The site on this Streptomyces peptidoglycan-binding protein posed a problem of mixed chemistry. Its helices and loops placed aliphatic and aromatic side chains beside glycines, polar groups and positive charges, and a binder had to fit this uneven surface while compensating any polar atom that it stripped of water. The candidate was a nanobody of 112 residues. All structures and binding outcomes described here came from computational prediction, and none was measured.

Target sequence: MRKTGKSKALLATGTMMAALLGGVITASPANAAAPVFASGPAAAAAIHPCGETTIRTRSALTLIIVPRIRGSISTCYARQGMSGDYVYALQVNILVCYAGTPAATYIKNSGGADGVYGAGTRDAFKWIQRNVWGLTGSNVDGVYGPYARDHMLFALWWHTNTVPTTTNGRCSRYDV

Starting nanobody sequence: EVQLVESGGGLVQAGGSLRLSCVASGIIDDSDAMAWYRQPPGNERDWVATIFRDLKFYADSVKGRFTVSRDNAKNTLYLQMNSLEPEDTATYYCWDWDRDIWGQGTLVTVSS

Predicted structure:
């Protein structure tokens, strides 16, 4: 039982909305364990929301940026209503690796990579799920999860200064 | 300013083939995301295909029949259309997604 009562007023610390006026986008709202959303056939257990990023080296000069929980755990989800650097990284992935598709157009038309998982980001993931990964039904949910991590193209970044590569062939899978 | 000019449209019988060209007036290269759209008579523009670097994406309705390609030396984007059907009748447009520049279109009519 949650007879603390005050915890609902903690979402009155949903004055996080006032913090949103301050433009803080580096952390997910910490307002409770989010429901588990899993895309694709691999997800059988509850997963936690992403909140941070990690890197994976691809060459001496390049890396990818992957959403994570903490430490090295990248089995996590991101969905509409979330924000942070991991959302920004996902939006960059779409703009760079899916450029010219409806998915990238959804991101572009919603203000680009702003670190906020809004309707544009949700619709971009739905399009990719349906049209690139061939998912159907309830699996087209607009949610980044373990299936997306394993199938998505990730933008390559220059390791030495952490800027996106601009040359041809600059996307990689999570598991090469 | 880059301009895009489509050509190669025309009347073709069902089952036939056409190749559309989109010539850019400026330099385009693999870093440019280019797309083909089509607008059937009386309808909205529909996405057909995208080419970006070595990545190609196709609408389900054209997969296996249409192939997008480009020749950077000629600043030209191509759409090879095989096994044409009457439902492919439309004005076809090329789009430079990065610059948000559209061509004027080329009409393809597929007769039964």
């Amino acid at each position: 039982m949650r007879k603390t009562g005050k915890s609902k007023a903690l979402l009155a610390t949903g004055t996080m909305m006032a913090a949103l006026l301050g433009g803080v986008i580096t952390a997910s709202p910490a307002n409770a364990a989010a429901p588990v959303f899993a895309s694709g056939p691999a997800a059988a257990a509850a997963i936690h929301p992403c909140g941070e990023t990690t890197i994976r080296t691809r060459s001496a000069l390049t890396l990818i940026i992957v959403p994570r929980i903490r430490g090295s755990i990248s089995t996590c989800y991101a969905r509409q209503g979330m924000s942070g650097d991991y959302v920004y990284a996902l939006q960059v992935n779409i703009l760079v690796c899916y450029a010219g598709t409806p998915a990238a157009t959804y991101i572009k038309n919603s203000g680009g990579a702003d670190g906020v998982y809004g309707a544009g980001t949700r619709d971009a993931f739905k399009w990719i799920q349906r049209n690139v990964w061939g998912l159907t039904g309830s699996n087209v949910d607009g949610v980044y999860g373990p299936y997306a991590r394993d199938h998505m193209l990730f933008a390559l970044w220059w390791h030495t200064n952490t800027v996106p590569t601009t040359t041809n062939g600059r996307c990689s899978r999570y598991d090469v | 300013e880059v301009q895009l000019v489509e050509s190669g449209g025309g009347l073709v019988q069902a089952g036939g083939s056409l190749r559309l060209s989109c010539v850019a007036s400026g330099i385009i290269d693999d870093s440019d995301a280019m797309a083909w759209y089509r607008q059937p008579p009386g309808n909205e523009r529909d996405w057909v295909a995208t080419i970006f670097r070595d990545l190609k994406f196709y609408a389900d309705s054209v997969k296996g029949r249409f192939t997008v390609s480009r020749d950077n030396a000629k600043n030209t984007l191509y759409l090879q259309m095989n096994s044409l059907e009457p439902e492919d009748t439309a004005t076809y447009y090329c789009w430079d997604w990065d610059r948000d520049i559209w061509g004027q279109g080329t009409l393809v009519t597929v007769s039964s």

Residues were numbered sequentially along each chain, without an antibody numbering scheme. In the starting model, A33 of CDR1 and F52 of CDR2 lay against target A99, and framework W47 met target P102 and W127. Within CDR2, T50 and R53 hydrogen-bonded to the target backbone at G100 and T167 respectively, L55 touched target C97, and F57 rested on target Y98 and T101. From CDR3, W97 reached target A99, G100, A104, T105 and K108. Each mutant was made from and compared with the best design so far, termed the reference.

The mutations F52L, R53G and D98G together gave a predicted improvement in binding. Binder L52 kept the contact with target A99 and added target R170, while G53 gave up the arginine's hold on target T167, N168 and G169. Binder position 98 only grazed target K108, before and after. These contacts did not clearly explain the gain, and no mutation could be credited alone. All three were carried into the new reference.

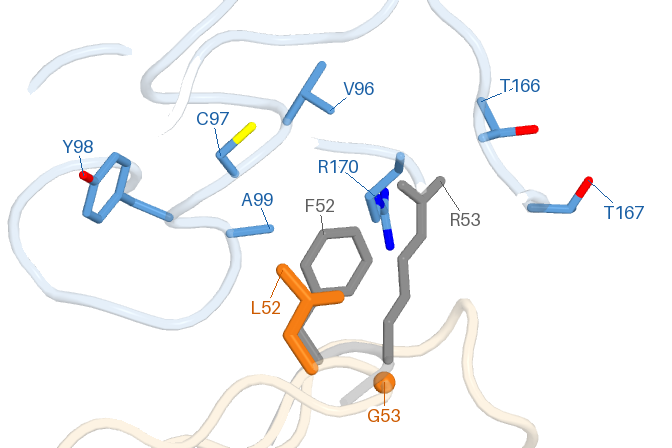
F52L and R53G near target A99, T167 and R170, with old side chains in gray, new ones in orange and target residues in blue. In every panel, a dashed line is a polar contact in that particular model; only those that persist from model to model count as bonds in the text.

The sequence containing T50S and G98W was predicted to bind more loosely and was set aside. Binder S50 still bonded to the backbone of target G100 but, lacking threonine's methyl group, no longer touched target T101, which binder W47 now met. The new W98 reached target A99, while binder L52 lost that contact and W97 lost its backbone hydrogen bond to target K108. The added indole may have displaced its neighbours, though its effect could not be separated from the serine's.

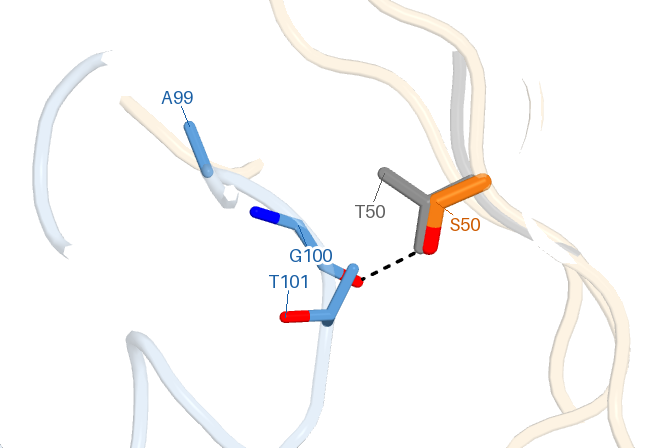
T50S beside target A99, G100 and T101.

For L55F, computed affinity declined from that of the reference, which was retained. The leucine, in CDR2, had lain against target L153, and the phenylalanine touched both L153 and C171. Elsewhere, however, binder L52 left target A99, and binder W97 lost its hydrogen bonds to target T105 and K108. The rigid ring apparently bought local packing at the expense of the wider fit.

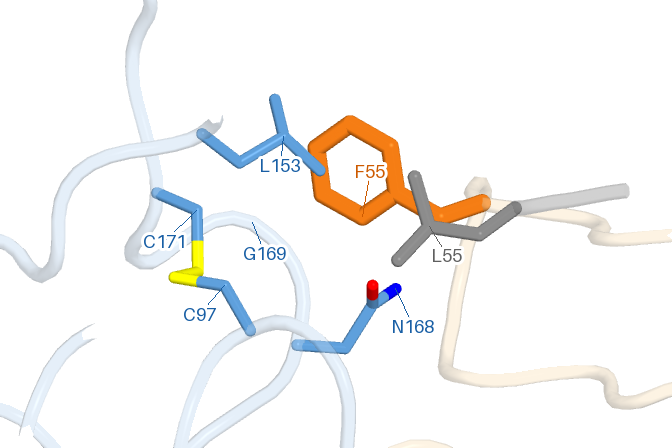
L55F among target C97, L153 and C171.

There was reason to expect stronger binding from G53R and L55R. The restored binder R53, where glycine had made no lasting contact, bonded to the backbone of target N168 and lay along G169 and R170. Binder R55 exchanged leucine's contact with target L153 for one with C171 and for hydrogen bonds to the backbone of C97 and G169. Binder S31 also gained a bond to target N168. Arginine carries hydrogen-bond donors at the end of a long, flexible chain, which plausibly suited the backbone carbonyls here. The pair entered the reference together.

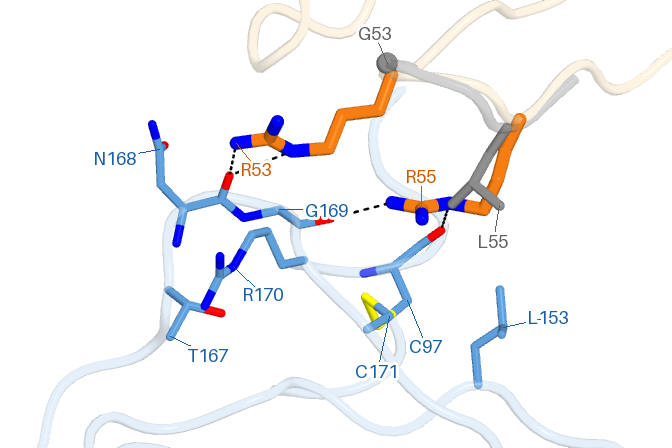
G53R and L55R with target C97, N168, G169, R170 and C171.

In the computational screen, L52R was predicted to strengthen binding greatly. In the reference, this CDR2 leucine had touched target C97 and A99. The arginine kept the A99 contact and added a hydrogen bond to the backbone of target V96, which a leucine side chain could not supply. The nanobody also shifted, so that its R55 bonded to the same target residue and packed against target C97. The gain therefore probably reflected both the new bond and better seating of a neighbour. This mutant became the reference.

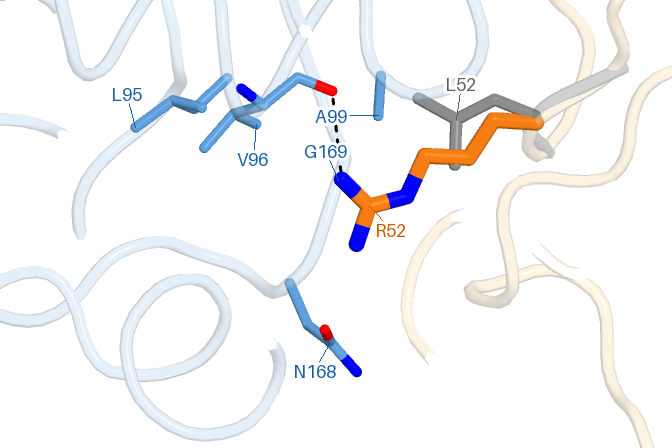
L52R near target L95, V96 and A99, with the old binder superimposed on the new pose.

When the binder was modified through A33R and R55V, its predicted affinity fell sharply, and the reference stood. No reliable bound arrangement emerged, so new contacts could not be assigned. Binder A33 had fitted against target A99, where arginine may have been too large, and valine could not reproduce the bonds from R55 to the backbone of target V96, C97 and G169.

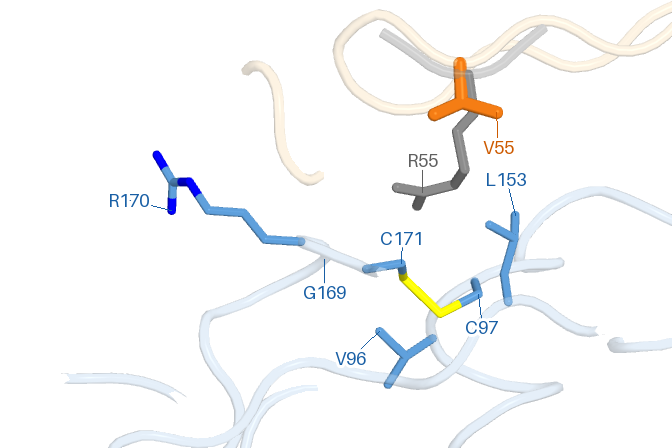
R55V overlaid on the reference pose, near target V96, C97 and G169.

F57I with D96V amounted to a severe predicted impairment and was not kept. The mutant could not be placed on the target with confidence. Binder F57 had covered target Y98, T101 and V132, whereas D96 in CDR3 had no stable partner on the target. Loss of the broad aromatic face was the more direct explanation, although an effect of valine on the shape of CDR3 remained possible.

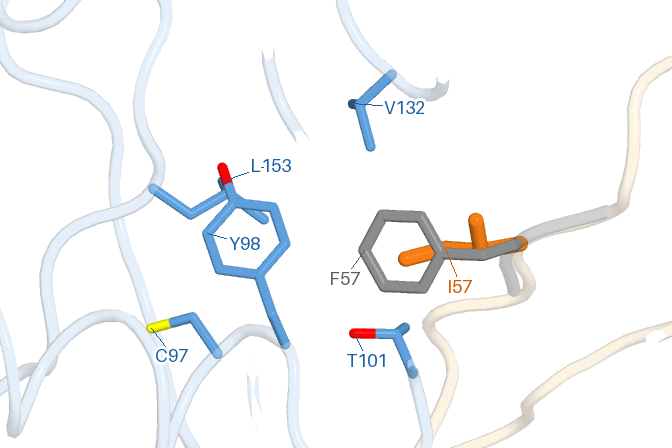
F57I overlaid on the reference pose, beside target Y98, T101 and V132.

The sequence containing T50H and R52T bound far more loosely in the model, with no dependable pose, and was discarded. Binder T50 and R52 had bonded to the target backbone at G100 and V96 respectively. Histidine may have crowded the first site, and threonine may have fallen short of the second, but their shares of the loss were unknown.

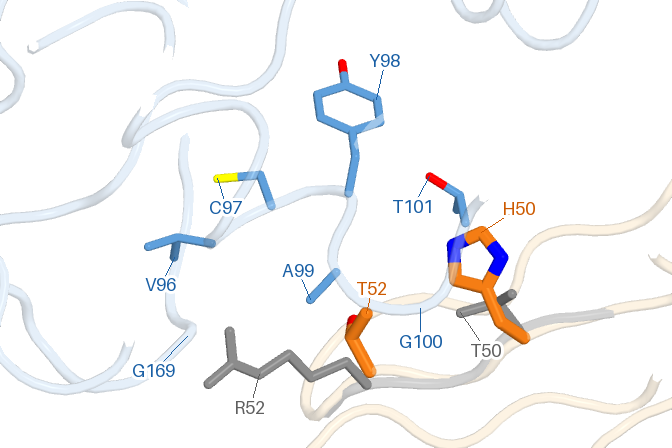
T50H and R52T overlaid on the reference pose, near target V96, A99, G100 and T101.

For G98Y, computed affinity showed no real departure from the reference. The CDR3 glycine had merely brushed target K108, while the tyrosine met target L11 and A99 and bonded to the backbone of target L95. The pose moved, however, and binder R52 lost its packing against target A99. New contacts seemed to have been traded for old ones, and the glycine stayed.

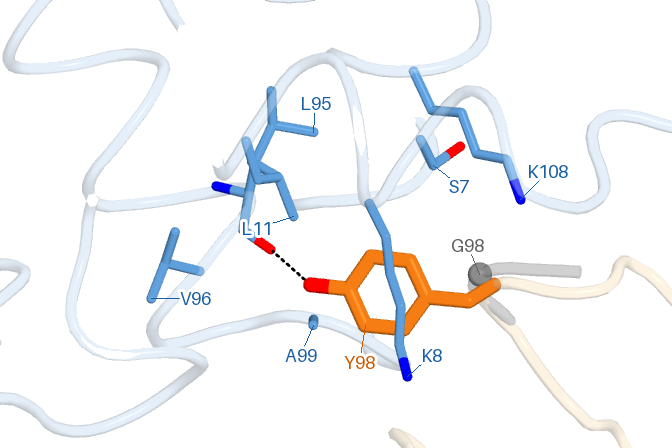
G98Y among target L11, L95, A99 and K108.

Weaker binding was expected from R99Y and D100N, which were not carried forward. Both lay at the margin of the interface in CDR3. Binder R99 had skimmed target T4 and D100 had made no steady contact; the tyrosine only skimmed target T4 and K6, and the asparagine target K108. Binder R52 and W95 gained packing on target G169 and G100 respectively, but W97, although now resting against target T105, lost its hydrogen bonds to T105 and K108. As with L55F, extra packing apparently did not repay that loss.

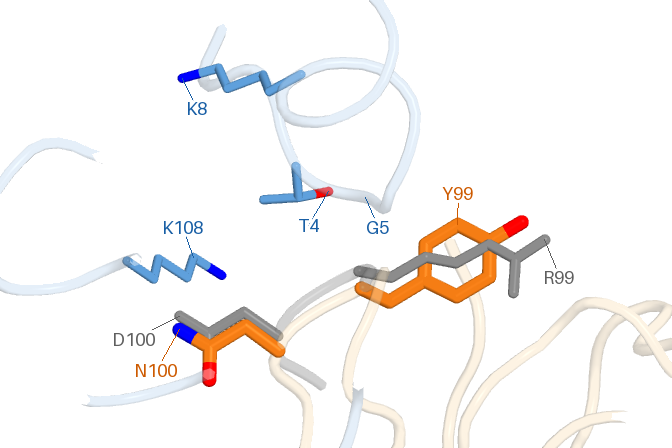
R99Y and D100N near target T4, K8 and K108.

The screen predicted that R52N and R55N would weaken binding greatly, and the arginines were retained. In a shifted pose, binder N52 still bonded to the backbone of target V96 but left A99. Binder N55 lost the arginine's hydrogen bonds and scarcely reached target C97 and L153. Asparagine is also a donor, so the result suggested that side-chain length, and perhaps charge, mattered at one or both positions.

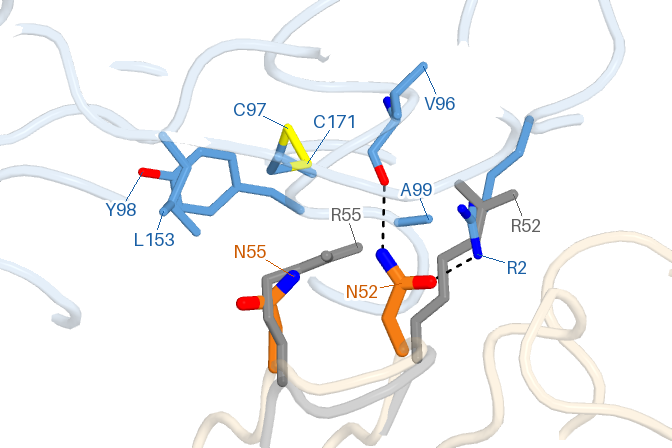
R52N and R55N with target V96, C97, A99 and L153.

With A33G, R55F and G98Y, modelled affinity dropped steeply, leaving the reference unchanged. No trustworthy complex was obtained. Glycine removed the methyl group that had met target A99, and phenylalanine had no donors to offer the target backbone. Since G98Y alone had been neutral, suspicion fell on the other mutations or on the combination.

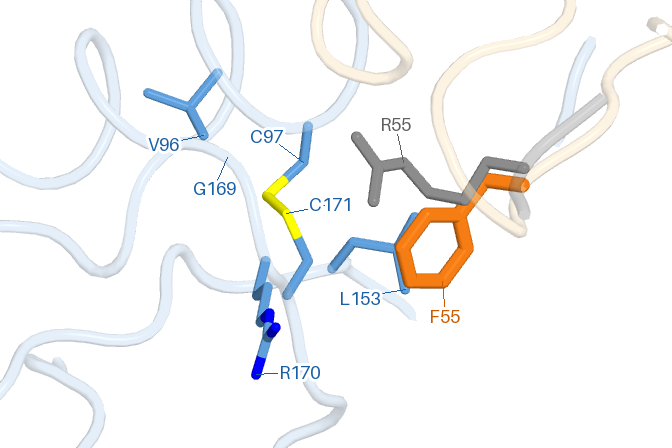
R55F near target V96, C97, L153 and G169.

A33F, R55L and W97V together produced a large predicted impairment and were rejected. The binding geometry was too uncertain to read. In the reference, binder W97 had spread across target L95, A99, G100, A104 and K108, a surface that valine could hardly cover. The mutant also lacked the donors of R55 and carried a bulky ring where alanine had met target A99, so any of the three could have contributed.

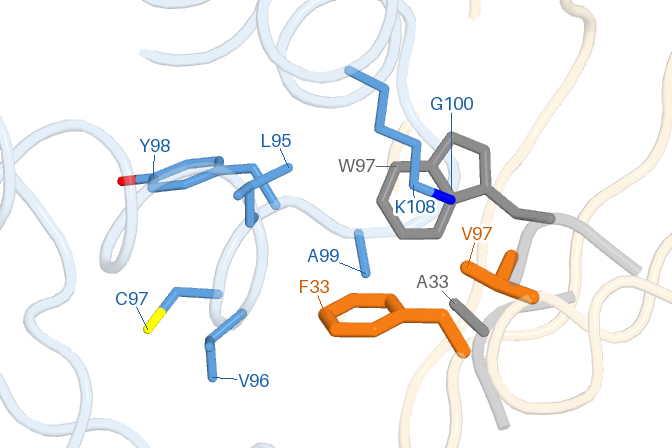
W97V and A33F near target L95, A99, G100 and K108.

The sequence containing F57H and W97L was computed to bind much more loosely and was dropped. It likewise yielded no credible pose. Histidine offered a smaller, more polar ring in place of the one facing target Y98, T101 and V132, and leucine lacked both the breadth of tryptophan and its donor for target T105. One or both of the original aromatic residues probably served as an anchor.

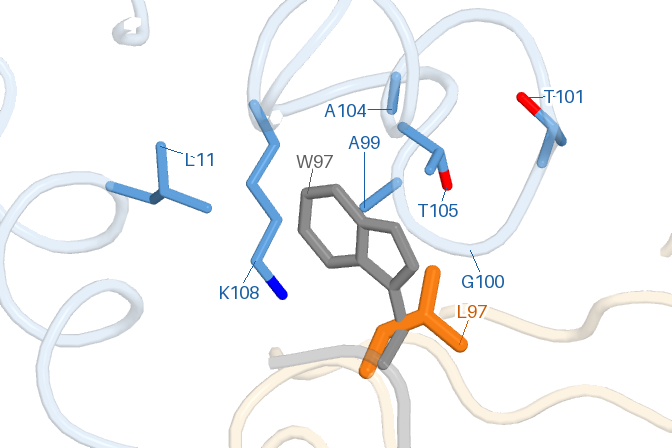
W97L overlaid on the reference pose, beside target A99, A104, T105 and K108.

For W97Y and R99Y, predicted affinity declined far below that of the reference, which remained in place. Binder Y97 still lay on target A99, G100, A104 and K108, but it lost target L95 and the hydrogen bonds to T105 and K108. Binder Y99 gave up the arginine's faint contact with target T4, the pose shifted, and binder W95 met target G100. Aromatic character alone thus seemed insufficient at binder position 97, although R99Y, also present in an earlier weakened mutant, may have shared responsibility.

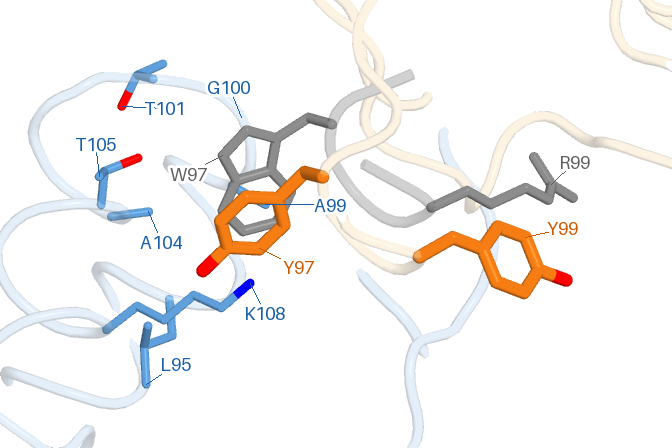
W97Y and R99Y with target L95, A104, T105 and K108.

A33P was expected to make binding neither stronger nor weaker. The proline in CDR1 sat against target A99 as alanine had, and with a shift of pose binder R52 moved its packing from target A99 to G169. A compact nonpolar residue appeared to be tolerated here without advantage, and the alanine was kept.

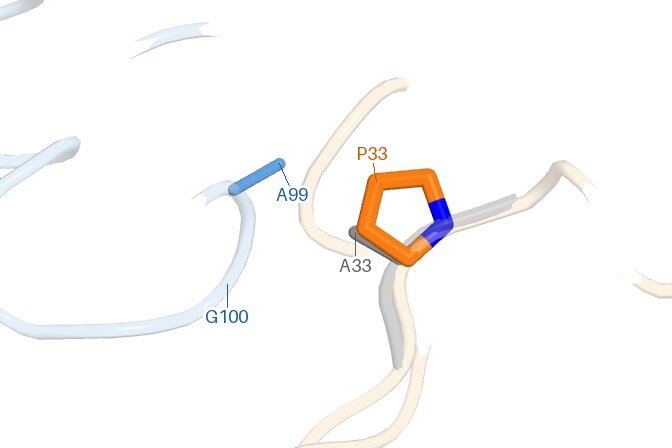
A33P beside target A99 and G100.

In the screen, A33N, R55Y and G98W were predicted to weaken binding severely and were not adopted. The model could not settle on a bound position. Asparagine brought a polar amide to the residue that had faced target A99, tyrosine was unlikely to replace the bonds from R55 to target V96, C97 and G169, and tryptophan added bulk where glycine had only grazed target K108. Their separate effects were unresolved.

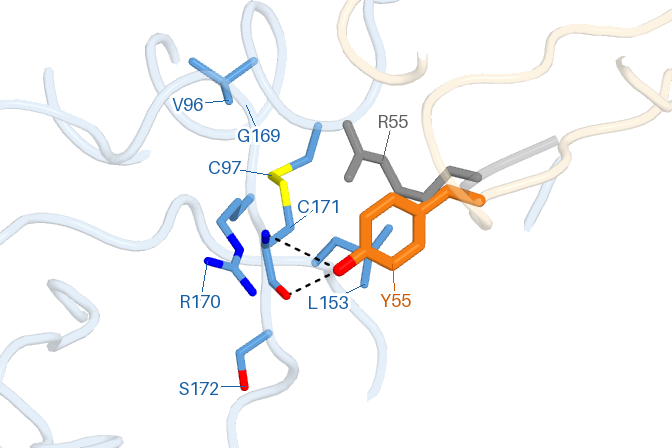
R55Y near target V96, C97, G169 and C171.

The best design overall was the reference established by L52R. It differed from the start by F52R, L55R and D98G, with R53 removed and then restored. It was predicted to bind far better than the starting nanobody, and its interface was modelled with confidence.

Final nanobody sequence: EVQLVESGGGLVQAGGSLRLSCVASGIIDDSDAMAWYRQPPGNERDWVATIRRDRKFYADSVKGRFTVSRDNAKNTLYLQMNSLEPEDTATYYCWDWGRDIWGQGTLVTVSS

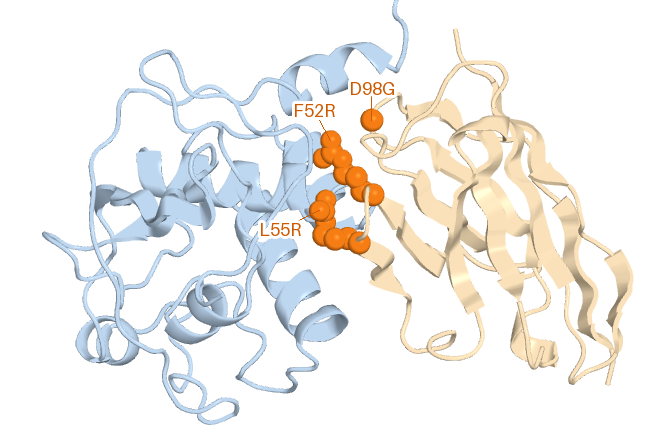
The whole final complex, with the target in pale blue, the binder in pale orange and side chains that differ from the start as orange spheres.

Taken together, the predictions favored long hydrogen-bond donors in CDR2, directed at the target's backbone. Binder R52 engaged target V96, R55 bridged target V96, C97 and G169, and R53 reached target N168 despite the nearby like charge of R170. Of these arginines, only R52 had its benefit isolated by a single mutation. The favored interface also kept binder W97, with its broad packing and its bonds to target T105 and K108, aromatic residues at binder positions 47 and 57, and small hydroxyl side chains in S31 and T50, although S31 and W47 were never varied. Binder position 33 accepted compact alanine or proline, and position 98 needed nothing larger than glycine. The predictions disfavored combinations that replaced the arginines at 52 or 55, put large residues at 33, or substituted F57 or W97, as well as changes that gained packing while giving up the hydrogen bonds of W97.